# Designing a minibinder against ribonuclease VapC

The target is ribonuclease VapC from the TACK group.

Target sequence: MPVRRESTIFVDTSAFYALEVESDVNHEAAREFLKELREGRYGTLLTTDYVLDETLTPLRLRYGVRAALEFLEKLRESASIRVVWVDEVVFEKALEYFERDEGRRWSFTDCTSFAVMELLGVEHAFAFDEDFERAGFARHP

Starting minibinder: MTKEEKLELIHQQFQEFLARADELAAAAADDDDDDEDGYFGSSPESAGLSAPAQIEFNKELYSLFDEYREVVRQ

Computed backbone of the complex, before any changes:
Amino acid sequence: MPVRRESTIFVDTSAFYALEVESDVNHEAAREFLKELREGRYGTLLTTDYVLDETLTPLRLRYGVRAALEFLEKLRESASIRVVWVDEVVFEKALEYFERDEGRRWSFTDCTSFAVMELLGVEHAFAFDEDFERAGFARHP
Amino acid sequence: MTKEEKLELIHQQFQEFLARADELAAAAADDDDDDEDGYFGSSPESAGLSAPAQIEFNKELYSLFDEYREVVRQ
Repeated sequence: MPVRRESTIFVDTSAFYALEVESDVNHEAAREFLKELREGRYGTLLTTDYVLDETLTPLRLRYGVRAALEFLEKLRESASIRVVWVDEVVFEKALEYFERDEGRRWSFTDCTSFAVMELLGVEHAFAFDEDFERAGFARHP
Repeated sequence: MTKEEKLELIHQQFQEFLARADELAAAAADDDDDDEDGYFGSSPESAGLSAPAQIEFNKELYSLFDEYREVVRQ
């Protein structure tokens, strides 16, 4: 099997949630892609504090604080994950995405993700949200 | 240098920064066993939100963000 090119991949809320919630319609696809990530030579797995916020809240509300803390522990144990804290630079770039007509359905969290990806030149996203493709990024799986 | 030329140099710095981060992350993943409960790789010295590797990643990244902001404001 060919070795995948090393590259940064952005991880979206929809991917984290699908991995954590067995009843999620995308659970099996997310688990399968996670195995590919582990087997391939992917580089940095990038996400933001806004994505973590968006993930932690429904986990806490639907499955209790222990489920949310277990998710955080998995992140803390993951050597390849890096979290970008949304600052003024990312926020202002995100507003540019937020103002676009084609992005009228984009949440602000999605806009911060697009901003980070644009600023750092990240092409690939692990997401089940079609808005990543609409914003011009390569969505996986 | 023009504003446009400064932005191109900063873009190059972002790409070089990510290339270094990607290589370190890939090395950590290669050392991992396939039955870990974590998402991606497992290394005590590079894991966690307060780990030195995460702190250094953010420190370098925000330095580049500062340079970007200074150029954009010109």

All structures and outcomes here come from computational prediction, and none has been measured in an experiment.

## 1. What does Y39K do to the starting design?

Prediction: Y39K leaves binding about the same. In the binder's loop, Tyr39 rests against target residues including Phe16, Leu19, Phe71 and Ile81 and hydrogen-bonds to the target's Glu20. Lysine keeps none of this, so the contacts do not explain the tolerance. The starting design remains the reference, the best design so far on which each candidate is built.

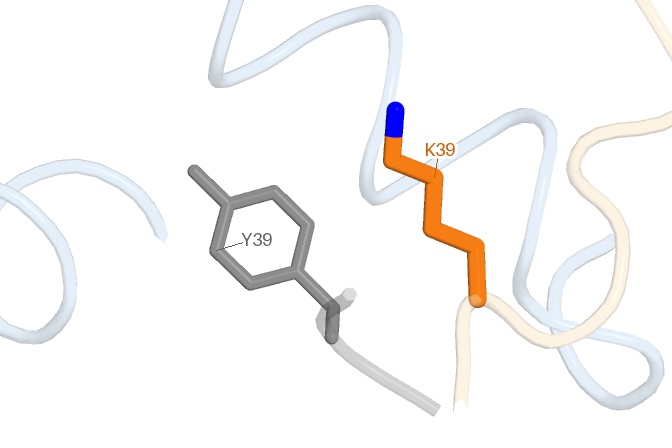
Y39K with the old binder laid onto the new pose, the old side chain gray and the new one orange; no target residue, blue in close-ups, is near enough to be drawn. Throughout, dashed lines are the polar contacts of just the one model drawn; the discussion ignores those that don't recur across predictions.

## 2. How do L18V, A26S and A29L fare together?

Prediction: These first-helix changes impair binding. Val18 still meets the target's Leu120, position 26 stays out of contact, and Leu29 only grazes the target's Leu37, Arg38 and Gly40. Valine and serine suit helices less well than the residues they replace, which may contribute. The candidate is dropped.

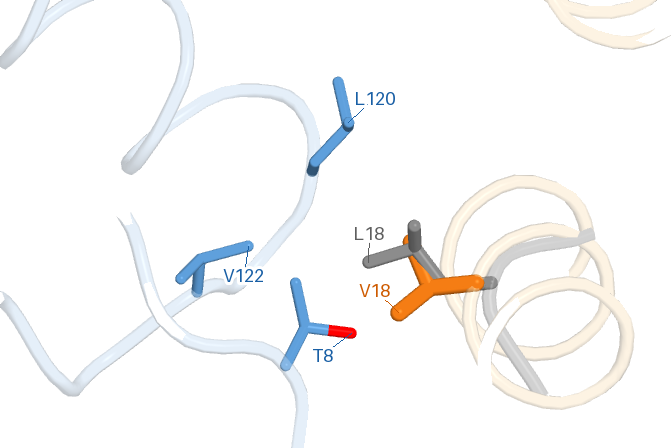
L18V with the target's Thr8, Leu120 and Val122.

## 3. What follows from F14I, A21P and L61I?

Prediction: Binding diminishes sharply. Both isoleucines still touch the target's Leu120, but binder position 61 loses the target's Val84. Pro21 gives up alanine's backbone hydrogen bond to the target's Thr44, and the binder's Asp22 loses part of its bonding next door. Proline may distort the first helix here, though it is not tested alone. The reference stands.

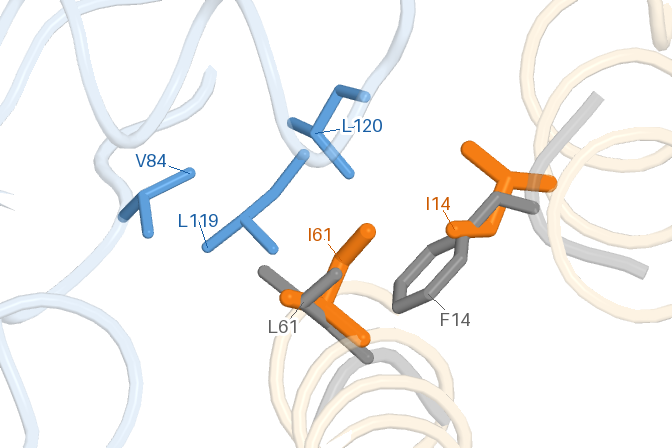
F14I and L61I with the target's Val84, Leu119 and Leu120.

## 4. What is the effect of N58Y?

Prediction: N58Y impairs binding and is not kept. Asn58, in the binder's second helix, only skims the target strand, whereas tyrosine presses against the target's Val83 and Trp85 and bonds to the Val83 backbone. The binder's Gln54 loses its own bond to that backbone, so the larger ring may be displacing a useful contact.

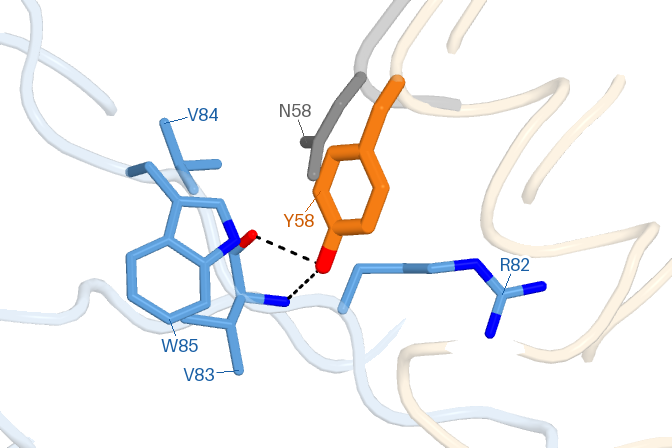
N58Y with the target's Arg82, Val83, Val84 and Trp85.

## 5. How does binding respond to F14H, G41F and G48N?

Prediction: The combination greatly diminishes binding. His14 stays on the target's Leu120 and adds a bond to the Leu119 backbone. Phe41 keeps its backbone pairing with the target's Ala79, but Asn48 loses glycine's pairing with the target's Arg76. Glycine permits backbone shapes that other residues resist, so replacing it may strain the binder. None of these changes is carried forward.

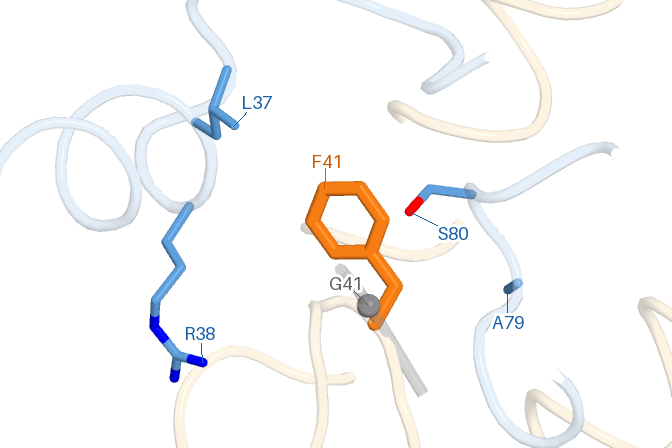
G41F with the target's Leu37, Arg38, Ala79 and Ser80.

## 6. What happens with A25P, D30K and G38D?

Prediction: Binding is impaired, and the reference stays. Pro25 loses the contact alanine makes with the target's Gly43 and Ser80. Binder position 30 is out of contact either way, and Asp38 retains the backbone bond to the target's Arg38. Another proline within the first helix is a plausible cause, though the changes cannot be separated.

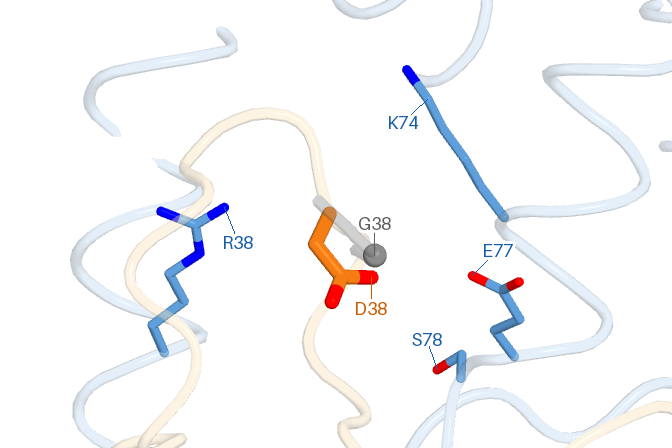
G38D with the target's Arg38, Lys74, Glu77 and Ser78.

## 7. Where do D30E and S46Y lead?

Prediction: The pair makes little difference to binding. Glu30 makes no lasting contact, while Tyr46 in the loop settles against the target's Ala79, which serine only brushes. The binder's first helix gains contacts around the target's Leu119 but loses bonds to the target's Thr8 and Thr44, perhaps an even trade. The pair is not adopted.

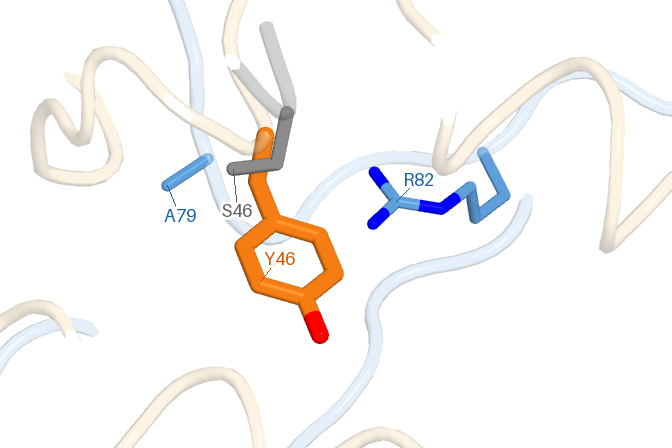
S46Y with the target's Ala79 and Arg82.

## 8. What does G38N do on its own?

Prediction: Binding is essentially unchanged. The binder's loop loses the backbone bond from position 38 to the target's Arg38, while its Asp37 gains a salt bridge to the target's Arg31. Glycine appears dispensable here, but the reference is retained.

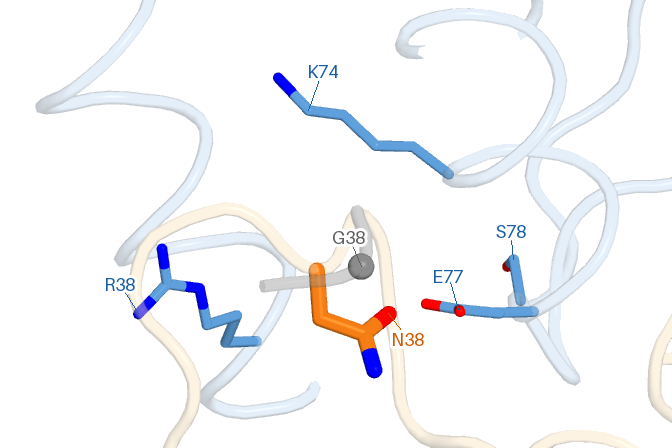
G38N with the target's Arg38, Lys74, Glu77 and Ser78.

## 9. What comes of R73T?

Prediction: R73T neither boosts nor diminishes binding appreciably. It removes a salt bridge between the binder's C-terminal end and the target's Glu88. Exposed charge pairs compete with water, which may be why this one counts for little. The starting design is still the reference.

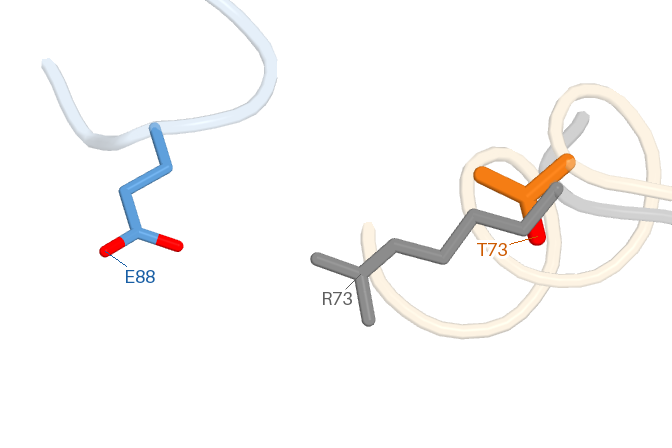
R73T with the target's Glu88.

## 10. How does F40P affect binding?

Prediction: F40P improves binding and becomes the reference. In the binder's loop, Phe40 lies against the target's Leu34, Leu37, Leu45 and Ile81. Proline keeps Leu37 and Leu45, adds the target's Arg38, and makes backbone bonds to the target's Ser78 and Ser80, though the backbone pairing with Ala79 goes. The binder's Ser43 and Ser46 also reach the target's Glu77. Proline's rigid ring may hold this flexible loop in a suitable shape.

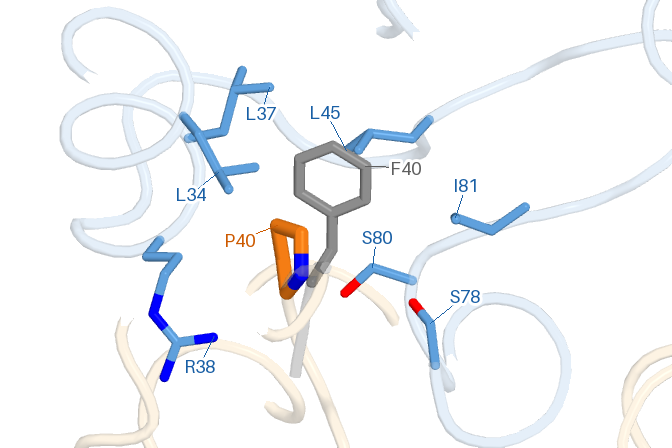
F40P with the target's Leu34, Leu37, Arg38, Leu45, Ser78, Ser80 and Ile81.

## 11. What do E36W, G38D and P40H do to the loop?

Prediction: Together they diminish binding. Trp36, replacing a glutamate that hardly reaches the target, lies against the target's Phe16, Leu19, Leu34, Lys74 and Ile81. However, Asp38 loses the bond to the target's Arg38, His40 has no stable contact, and the binder's Gly41 separates from the target's Ala79. The new hydrophobic contact apparently cannot offset a rearranged loop, so the F40P design stays.

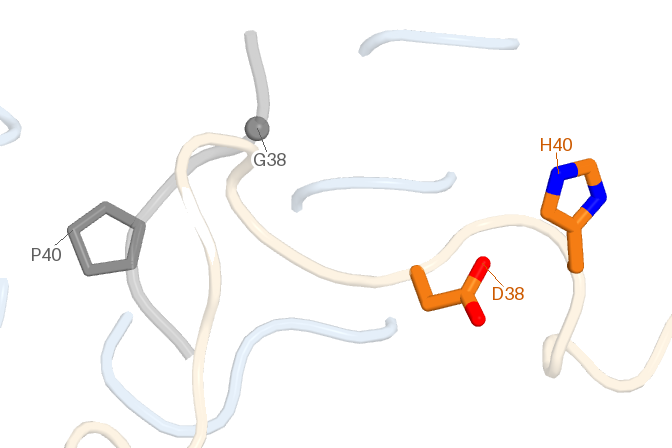
P40H and G38D with the old binder laid onto the new pose and no target residue near enough to be drawn.

## 12. What is the result of D22Q, G38Q and Y39T?

Prediction: Binding is severely impaired, and the candidate is discarded. The binder's Asp22 bonds to both the side chains and backbones of the target's Thr8 and Thr44. The longer glutamine keeps only a bond to Thr8 and contact with the target's Ser7. Gln38 and Thr39 lose their hold altogether. Other single changes at 38 and 39 are tolerated in the starting design, which points tentatively to Asp22.

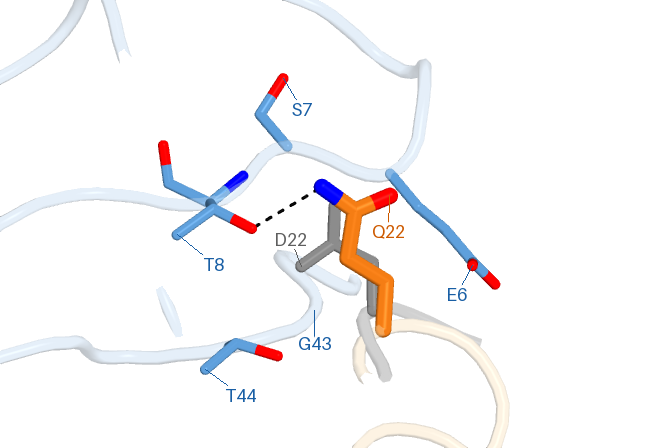
D22Q with the target's Glu6, Ser7, Thr8, Gly43 and Thr44.

## 13. What about R73K?

Prediction: R73K leaves binding much as it is and is not kept. In this reference, the binder's Arg73 scarcely reaches the target's Glu88, and lysine makes no persistent contact. As with threonine, there seems to be little to lose.

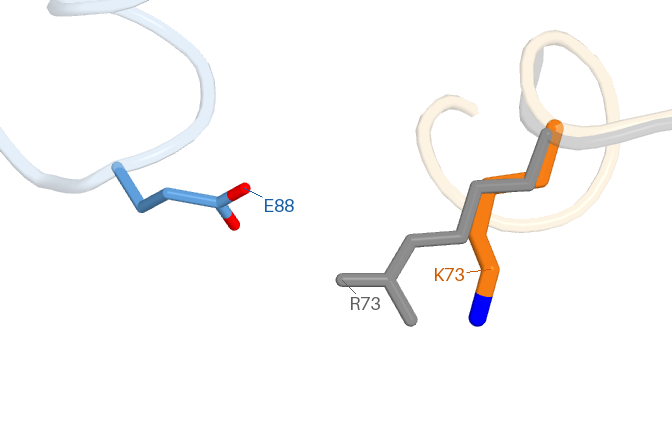
R73K with the target's Glu88.

## 14. How do G38T and R73G work out?

Prediction: The pair boosts binding, and both changes enter the reference. Thr38 preserves the loop's backbone bond to the target's Arg38, while Gly73 makes no contact. The binder's Gln54 regains packing against the target's Val83, but its Ser43 and Ser46 leave the target's Glu77. Threonine might restrain the loop, yet the contacts offer no clear explanation.

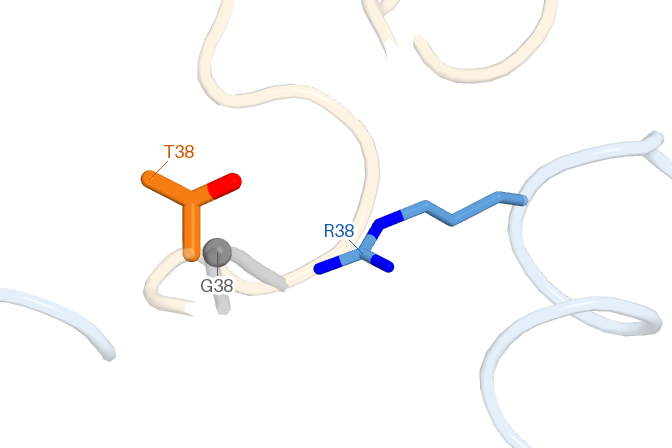
G38T with the target's Arg38.

## 15. What happens with A26W, D35N and A53L?

Prediction: Binding improves, and this candidate takes over as the reference. Where Ala26 makes no contact, tryptophan spreads from the first helix over the target's Arg5, Gly40, Tyr42 and Gly43 and bonds to the Tyr42 backbone. Glycines leave room for a broad ring to approach. Asn35 keeps the backbone bond to the target's Arg38, while Leu53 and the binder's Ser50 gain bonds to the target's Arg82. Trp26 is a plausible contributor, but its share is not isolated.

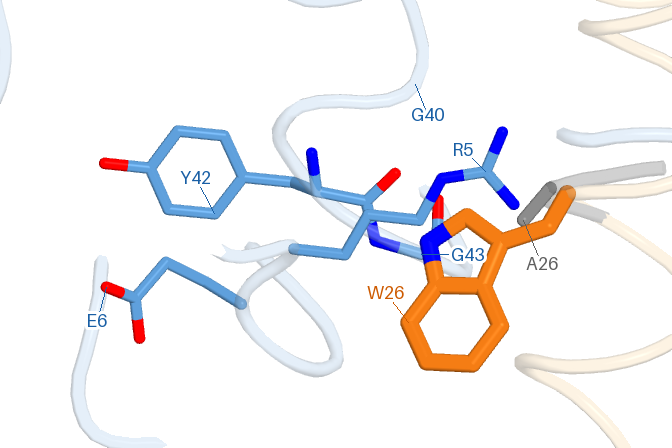
A26W with the target's Arg5, Glu6, Gly40, Tyr42 and Gly43.

## 16. What do A21V, A25S and F65L bring?

Prediction: They boost binding and are all carried forward. Val21 adds packing against the target's Thr44 to its existing backbone bond. Ser25 gives up the target's Gly43, keeps Ser80 and also hydrogen-bonds to Thr44. In the second helix, Leu65 touches only the target's Val89, whereas phenylalanine also reaches Asp87, Val90, Leu119 and Leu120. A closer fit around Thr44 may outweigh that loss, or the smaller leucine may itself help.

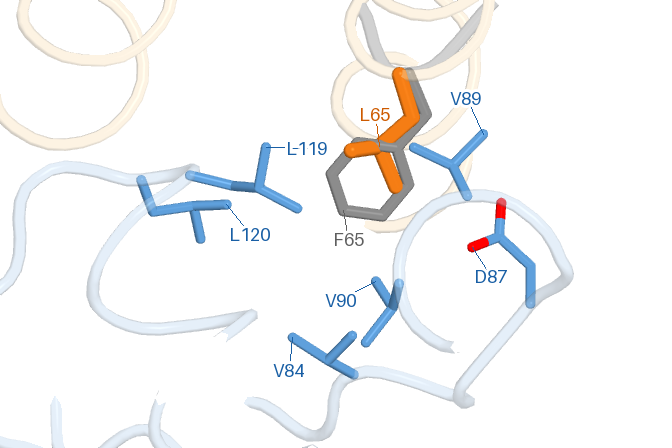
F65L with the target's Val84, Asp87, Val89, Val90, Leu119 and Leu120.

## 17. How does the reference respond to L18M, Q54I and Y62R?

Prediction: Binding diminishes steeply, so the reference holds. Met18 shifts from the target's Leu120 to Thr44. Ile54 loses glutamine's packing on the target's Arg82 and Val83, and its side chain cannot bond to the Val83 backbone. Arg62 loses tyrosine's bond to the target's Trp85 backbone and its contact with Trp85 and Asp87. The second helix probably depends on these bonds along the target strand.

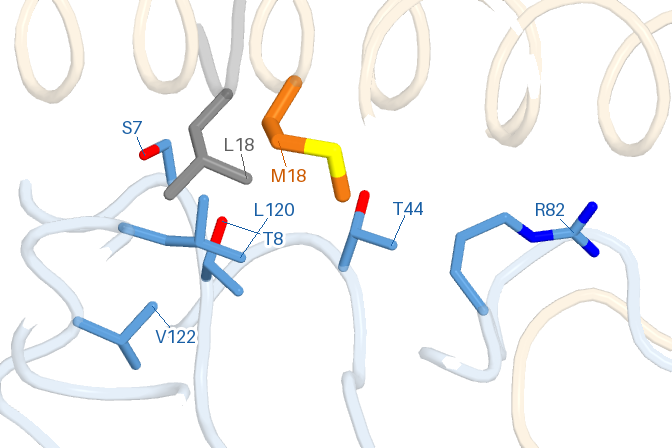
L18M with the target's Ser7, Thr8, Thr44, Arg82, Leu120 and Val122.

## 18. What follows from F14W, D22F and L53F?

Prediction: These changes strongly impair binding and are not kept. Trp14 still meets the target's Leu120, and Phe53 rests on the target's Ala79, which leucine only grazes. Phe22 touches the target's Arg4, Gly40 and Gly43 but loses all of aspartate's bonds to Thr8 and Thr44, and the binder's Trp26 leaves the target's Arg5. As with D22Q, losing that polar network is a likely cause, though unproven.

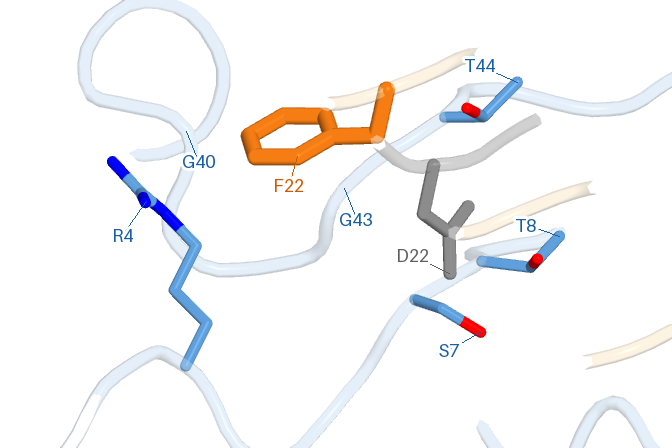
D22F with the target's Arg4, Ser7, Thr8, Gly40, Gly43 and Thr44.

## Which design comes out best?

Candidate 16 is predicted to bind far better than the starting design, with a confidently modelled interface. It carries A21V, A25S, A26W, D35N, G38T, F40P, A53L, F65L and R73G.

Final minibinder: MTKEEKLELIHQQFQEFLARVDELSWAAADDDDDNEDTYPGSSPESAGLSAPLQIEFNKELYSLLDEYREVVGQ

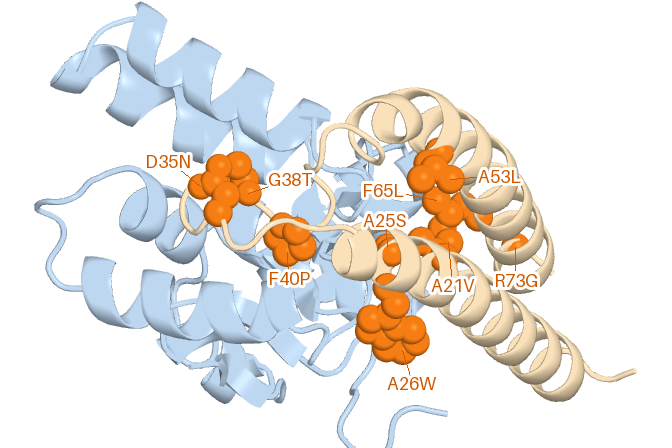
The final complex, with the target pale blue, the binder pale orange and side chains that differ from the start as orange spheres.

## What does this target want from a binder?

On the binder's first helix, the predictions favor a short hydrogen-bond acceptor, Asp22, facing the target's Thr8 and Thr44. Compact Val21 and Ser25 flank it, aromatic Trp26 covers the target loop around Gly40 to Gly43, and hydrophobic Phe14 and Leu18 meet the target's Leu120.

In the binder's loop, they favor Pro40 against the target's Leu37 and Leu45, the only improvement traced to a single change. Tyr39 makes broad contact, yet lysine is tolerated there in the starting design.

On the second helix, they favor Gln54 and Tyr62, whose side chains bond to the backbone of the target's Val83 and Trp85. Hydrophobic Phe57, Leu61 and Leu65 cover the target's Leu46, Val84, Val89 and Leu120. Binder position 73 needs no charge.

The predictions disfavor tyrosine at binder position 58 and, less certainly because the changes come in groups, proline within the first helix, replacing Asp22, and replacing Gly41 and Gly48. Extra bulk and extra contact do not reliably improve predicted binding, especially when existing hydrogen bonds are lost.